# Design review: a nanobody against ParE toxin

The target is the ParE toxin of the parDE type II toxin-antitoxin system from the Chryseobacterium group.

Target sequence: MYTLEIKEEANLEIIDAYSYYESQQPGLGETFFEQLGLYFKRITENPKHFEIKNNYREAYIKKFPYLIIYRIEEDNVVVYSVFNTAQNPKKKPN

Starting nanobody, numbered sequentially rather than by an antibody scheme: QVQLVESGGGMVQPGGSLRLSCAASGFNFEYFHMSWVRRAPGKGPEWVSTIYFGAGKTSYADSVKGRFTISRDNAKNTLYLQMNSLKPEDTALYYCARTFRVKPLDPFAHWGQGTQVTVSS

Predicted structure:
């Protein structure tokens, strides 16, 4: 099983997403965290399952408009961004 | 409804041992890394140890390495910290925390209320 590493920029995006959803409805941020945790588990168990795009792999969180943008680096799954797909696509990492 | 409840603290002499427990409820425990964090009197939070989601992988602060052992039981939704060779500088309020990161601590990590550990002659 791969080790999960989350880059600081991705961590800030996770914090922003949680804060946003909690502001929309109490408990919705927790629902987001549960889905995020499920997907983090999936990509560490089977990191090659999801599509490569522009040198990154992308896992789409079905219940929320977010992509997990990551790479496999040695024995690590490195999450570079948790990207809101309702935002400007030009802000995605290269 | 997310709850983390720490227990097992107390007073112990230097060189003694304690085992802390953290009972988790209201979330899928197995999806998260779990950490112990401590706050000594008059100081900010200090990361102690993290155990990754899934069994087996752990990380420790240099100050506790070789003396403390973190473990988890996903079937019981419980996190543990075995503390051996305790020192006066280990005196602190110990919290368990839910997180996706090993360190540094996530400011949005959910925390318990803490259990007091006092190491004193």
């Amino acid at each position: 099983m791969y080790t999960l590493e989350i880059k600081e920029e991705a961590n800030l995006e996770i914090i922003d997403a949680y804060s946003y959803y909690e502001s929309q409805q109490p408990g919705l941020g927790e629902t987001f965290f549960e889905q995020l945790g499920l997907y983090f588990k999936r990509i560490t168990e089977n990191p090659k399952h999801f599509e490569i795009k522009n040198n990154y792999r992308e896992a789409y969180i079905k219940k929320f408009p977010y992509l997990i943008i990551y790479r496999i680096e040695e024995d690590n799954v490195v999450v570079y961004s948790v990207f809101n797909t309702a935002q400007n696509p030009k802000k995605k990492p290269n | 409804q997310v709850q983390l409840v720490e227990s097992g603290g107390g007073m112990v002499q230097p060189g003694g041992s304690l085992r802390l427990s953290c009972a988790a409820s209201g979330f899928n425990f197995e999806y998260f890394h779990m950490s112990w964090v401590r706050r000594a009197p008059g100081k900010g939070p200090e990361w102690v140890s993290t155990i990754y989601f899934g069994a087996g992988k752990t990380s420790y602060a240099d100050s506790v390495k070789g003396r403390f052992t973190i473990s988890r039981d996903n079937a019981k939704n419980t996190l543990y910290l075995q503390m051996n060779s305790l020192k006066p500088e280990d005196t602190a309020l110990y919290y368990c925390a839910r997180t996706f990161r090993v360190k540094p601590l996530d400011p949005f990590a959910h925390w318990g209320q803490g259990t007091q550990v006092t190491v004193s002659s």

All structures, and all judgments of whether a mutation strengthens, weakens or preserves binding, are computed rather than measured.

## 1. Y31→F

With Y31→F in CDR1, binding is expected to decrease relative to the starting design, which remains the current lead. The tyrosine rests against target helix residues G37, L38 and K41. The variant cannot be placed reliably, but since only the hydroxyl is removed, that group probably matters.

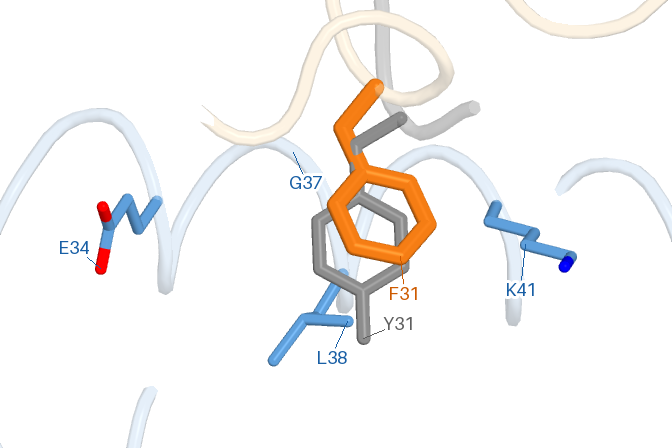
Y31→F near target E34, G37, L38 and K41, with the old side chain gray, the new one orange and target residues blue. Here and below, any dashes link polar atoms that lie close in one sampled model; some don't hold up in repeat predictions, and the text doesn't count them.

## 2. F53→Y

The binder carrying F53→Y in CDR2 is predicted to underperform the current lead. The phenylalanine nestles among target M1, L4, F40, K41 and T44. An added hydroxyl may be costly to bury there, though the tyrosine's position is uncertain.

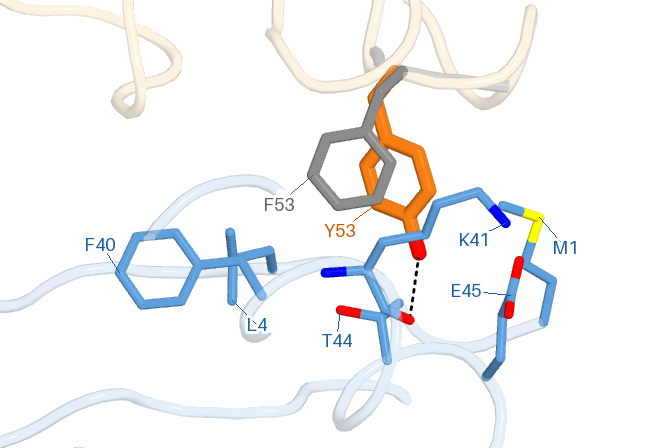
F53→Y near target M1, L4, F40, K41, T44 and E45.

## 3. F53→P

According to the prediction, the F53→P variant binds worse than the current lead. No dependable model of the complex emerges. Proline removes the aromatic ring that meets target L4 and F40, and may also distort the loop. F53 stays.

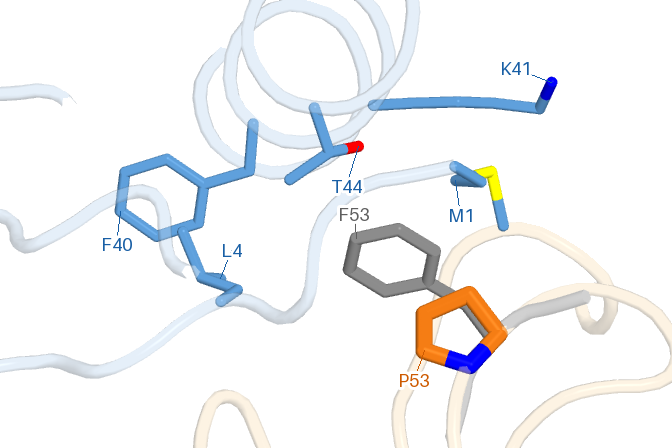
F53→P laid onto the earlier design's pose, near target M1, L4, F40, K41 and T44.

## 4. N28→G, Y52→F and R98→I

Relative to the current lead, N28→G, Y52→F and R98→I together make a poorer predicted binder. In the lead, N28 in CDR1 hydrogen-bonds to target E34, Y52 in CDR2 touches target T3, and R98 in CDR3 forms a salt bridge with target E30. The new contacts are unresolved, and no single mutation can be blamed.

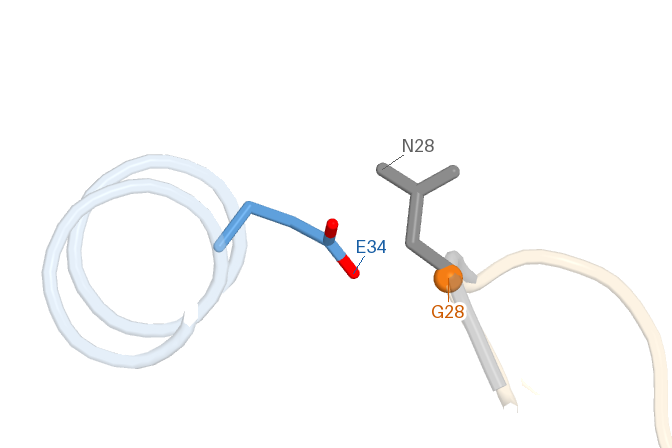
N28→G laid onto the earlier design's pose, beside target E34.

## 5. Y31→W

The Y31→W variant is modelled to bind less tightly than the current lead, and its placement is unclear. Since phenylalanine also loses, the target surface around G37, L38 and K41 seems to prefer tyrosine's particular size and hydroxyl.

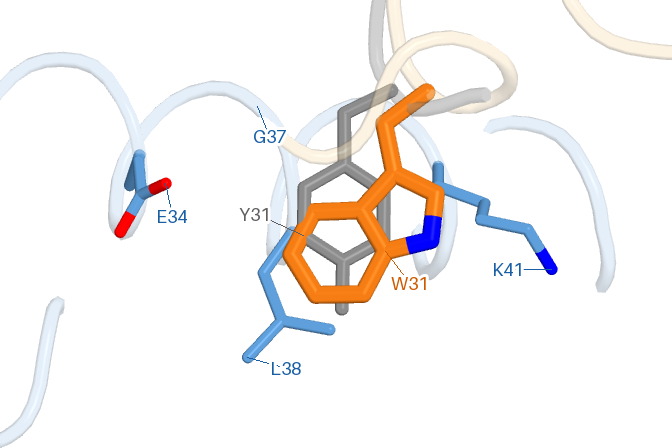
Y31→W near target E34, G37, L38 and K41.

## 6. R98→S

With R98→S, binding is expected to fall below that of the current lead. The model offers no trustworthy arrangement, but a short, neutral serine cannot reproduce the salt bridge to target E30, a likely reason for the loss.

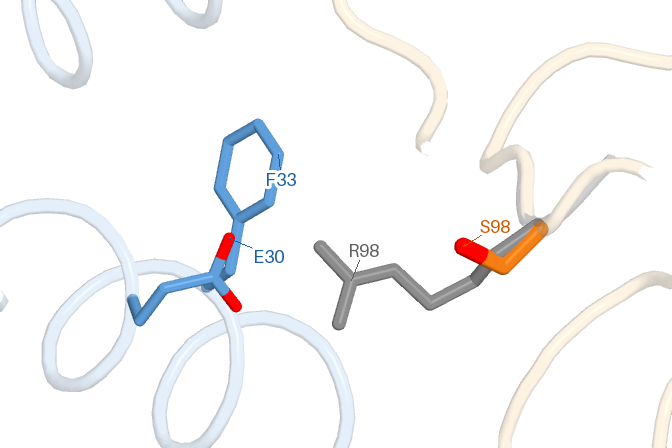
R98→S laid onto the earlier design's pose, near target E30 and F33.

## 7. F100→N

Carrying F100→N in CDR3, the binder is predicted to trail the current lead. The phenylalanine covers a hydrophobic helical patch formed by target F33, L36, G37 and F40. Where asparagine would sit is uncertain, but a small polar amide seems ill suited to that surface.

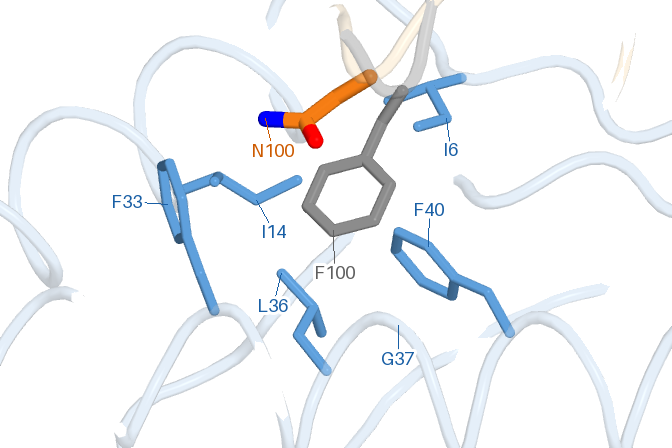
F100→N laid onto the earlier design's pose, near target F33, L36, G37 and F40.

## 8. F100→L

The prediction has the F100→L variant binding worse than the current lead, again without a reliable geometry. Leucine is hydrophobic but smaller and not flat, which suggests that the patch between target F33 and F40 needs a broad ring.

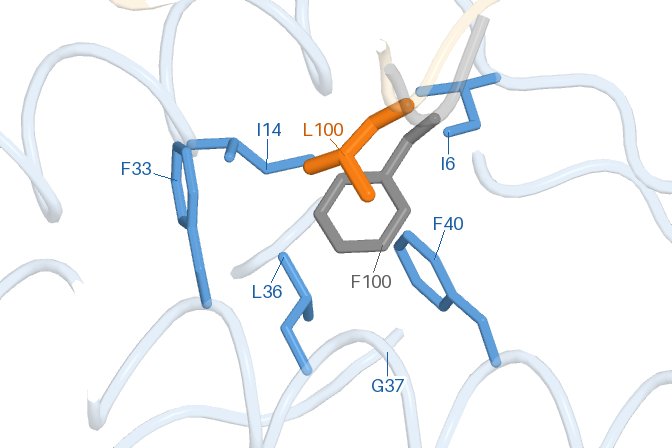
F100→L near target I6, I14, F33, L36, G37 and F40.

## 9. F32→I

Compared with the current lead, F32→I in CDR1 gives a poorer predicted binder. The phenylalanine only grazes target F33 and E34, and the variant's placement is unresolved, so contacts do not explain the result. The starting design remains the lead.

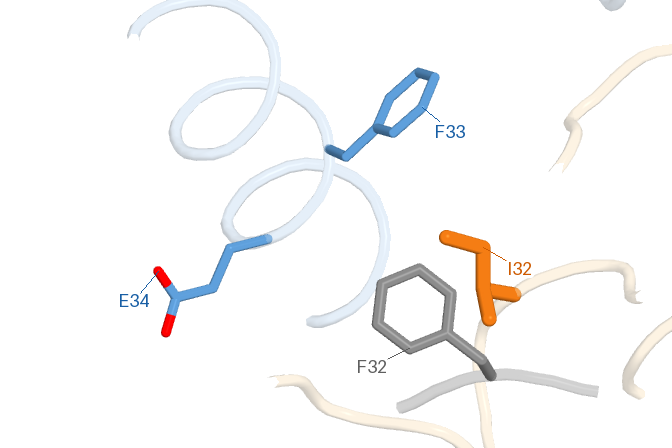
F32→I beside target F33 and E34.

## 10. G54→N

The G54→N variant is computed to bind more tightly than the current lead. Glycine at this CDR2 position hardly reaches target M1, whereas asparagine lies against it. The side chain plausibly fills unused space by the target's N-terminus. G54→N is carried forward.

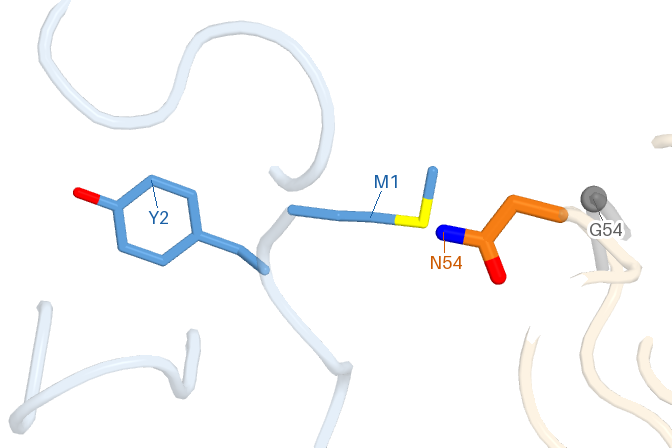
G54→N beside target M1 and Y2.

## 11. F27→Y, F53→T and R98→G

With F27→Y, F53→T and R98→G, binding is expected to drop far below that of the current lead. In the lead, F27 in CDR1 brushes target E34, F53 meets target L4, K41 and T44, and R98 pairs with target E30. The variant has no dependable placement. Losing both the ring at 53 and the charge at 98 could explain the drop, but the effects cannot be separated.

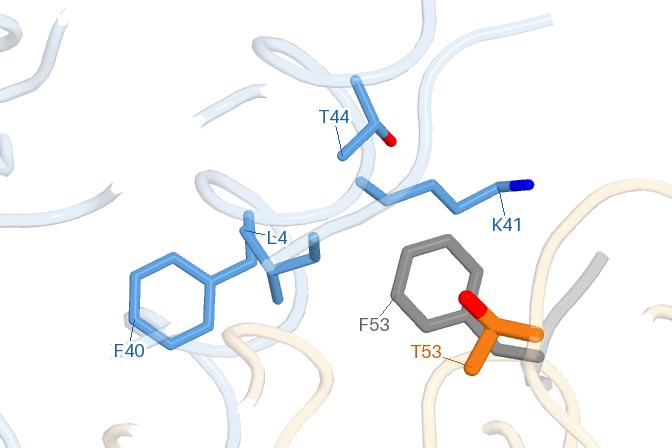
F53→T laid onto the earlier design's pose, near target L4, F40, K41 and T44.

## 12. R101→N

The binder carrying R101→N in CDR3 is predicted to underperform the current lead. Arginine lies along target I6 and N11 and forms a salt bridge with target E8. Asparagine loses the bridge and only skims those neighbours, suggesting that reach and charge matter. Binder Y52 gains a hydrogen bond to the target L4 backbone, apparently too little to compensate.

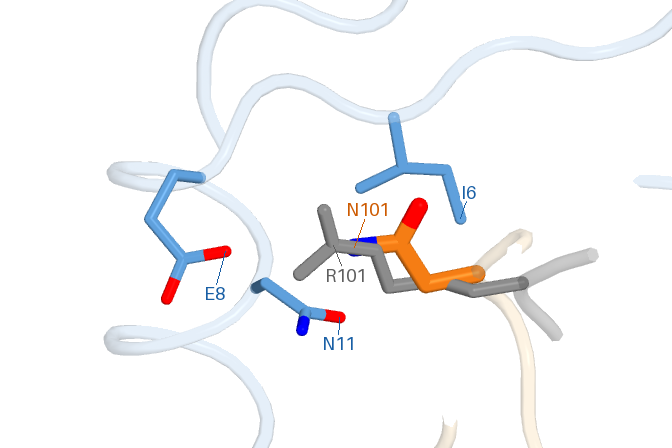
R101→N near target I6, E8 and N11.

## 13. F100→W

According to the prediction, the F100→W variant binds far better than the current lead. Tryptophan keeps the contacts with target F33, L36, G37 and F40, and trades target I6 for L4. Its larger ring system probably fills the hydrophobic space between helix and strand more fully, consistent with the losses for leucine and asparagine.

Elsewhere, binder A55 replaces N54 against target M1, and binder F53 loses contact with target T44. F100→W joins G54→N in the lead.

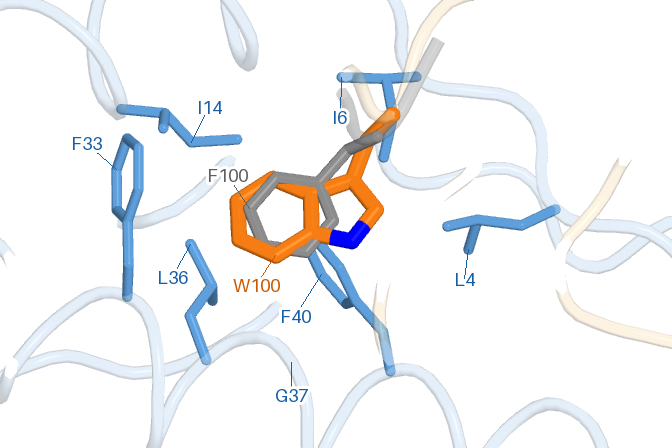
F100→W among target L4, I6, I14, F33, L36, G37 and F40.

## 14. N28→T, A55→T and F108→N

Relative to the current lead, N28→T, A55→T and F108→N make a better predicted binder. T28 keeps the hydrogen bond to target E34, and N108 in CDR3 keeps the contact with target I15. In CDR2, T55 extends alanine's contact with target M1 to Y2 and T3.

Nearby, binder H33 gains a hydrogen bond to the target L4 backbone, binder Y52 gains one to target E5, and binder N54 returns to target M1. A closer fit along the target's N-terminal strand may explain the gain, though no mutation is isolated. All three are carried forward.

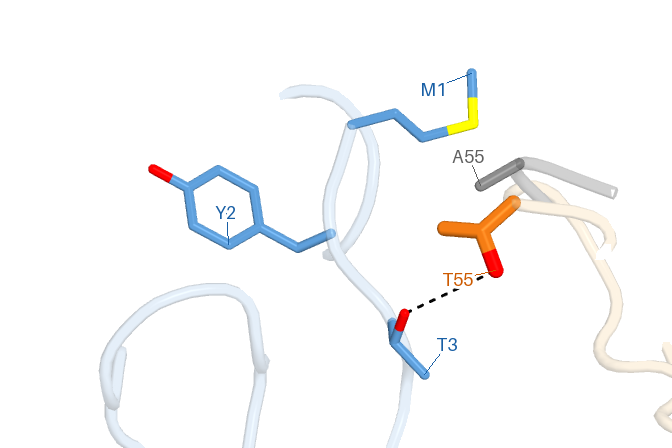
A55→T beside target M1, Y2 and T3.

## 15. R98→Y

The R98→Y variant is modelled to bind far less tightly than the current lead. Tyrosine preserves the contact with target F33, but the salt bridge to target E30 becomes a hydrogen bond. The loss comes despite a new contact between binder W100 and target I6. Together with the serine result, this points to a need for positive charge, and R98 stays.

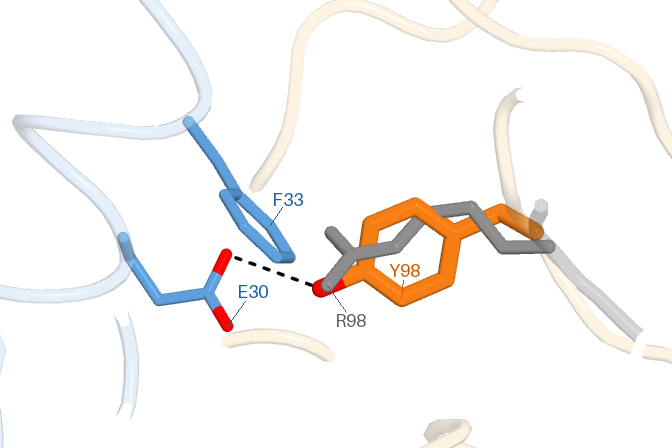
R98→Y beside target E30 and F33.

## 16. Y31→N, W100→Y and R101→K

With Y31→N, W100→Y and R101→K, binding is expected to decrease sharply relative to the current lead. N31 retains target G37 but loses E34, L38 and K41. Y100 keeps target L4 and F40 and adds I6, but gives up I14, F33, L36 and G37. K101 still touches target E8 and N11, without arginine's hydrogen bond to the target I6 backbone.

Binder E30 gains a salt bridge with target K41. Reduced coverage of the helix may outweigh it, though each mutation's share is unknown. None is kept.

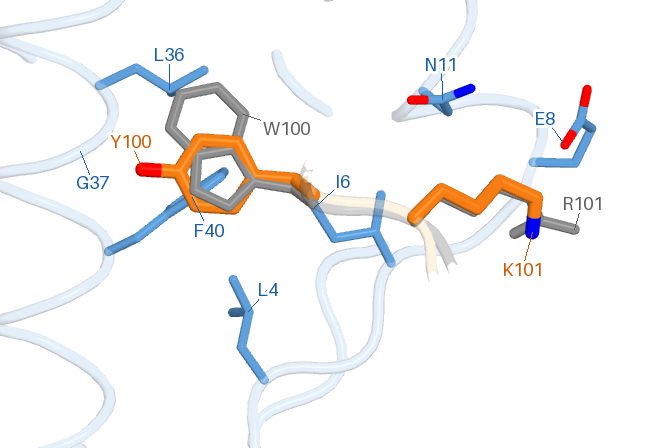
W100→Y and R101→K near target L4, I6, E8, N11, L36, G37 and F40.

## The final design

The best design is variant 14, carrying N28→T, G54→N, A55→T, F100→W and F108→N. It is predicted to bind far better than the start, and its interface is modelled with confidence.

Final sequence: QVQLVESGGGMVQPGGSLRLSCAASGFTFEYFHMSWVRRAPGKGPEWVSTIYFNTGKTSYADSVKGRFTISRDNAKNTLYLQMNSLKPEDTALYYCARTWRVKPLDPNAHWGQGTQVTVSS

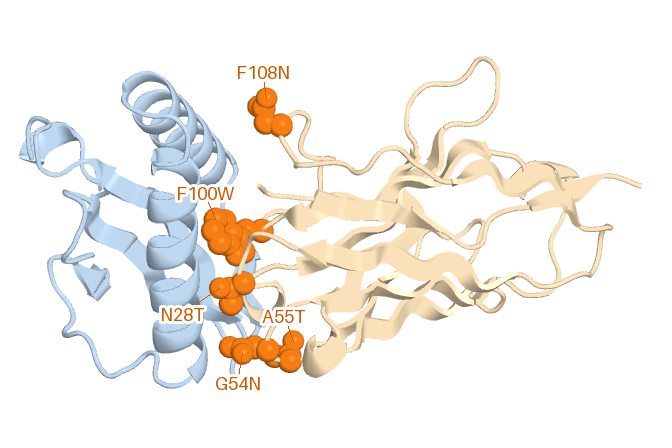
The final complex, with the target pale blue, the binder pale orange and side chains that differ from the start as orange spheres.

## What this target wants

The predictions favor a large aromatic at binder position 100, with tryptophan the best tried, against the hydrophobic patch of target L4, I14, F33, L36, G37 and F40. Around it, they favor tyrosine at 31 on the target helix, phenylalanine at 53 by target L4, F40 and K41, arginine at 98 for target E30, and arginine at 101 to reach target I6, E8 and N11.

Small polar side chains suit the target's N-terminus. Binder N54 touches target M1 and hydrogen-bonds to target T44, while binder T55 spans target M1 to T3. The binder's T55, T28 and N108 are supported only as a group.

The predictions argue against shrinking position 100, neutralizing either arginine, or replacing binder F32 with isoleucine. Even conservative aromatic swaps at 31 and 53 are disfavored.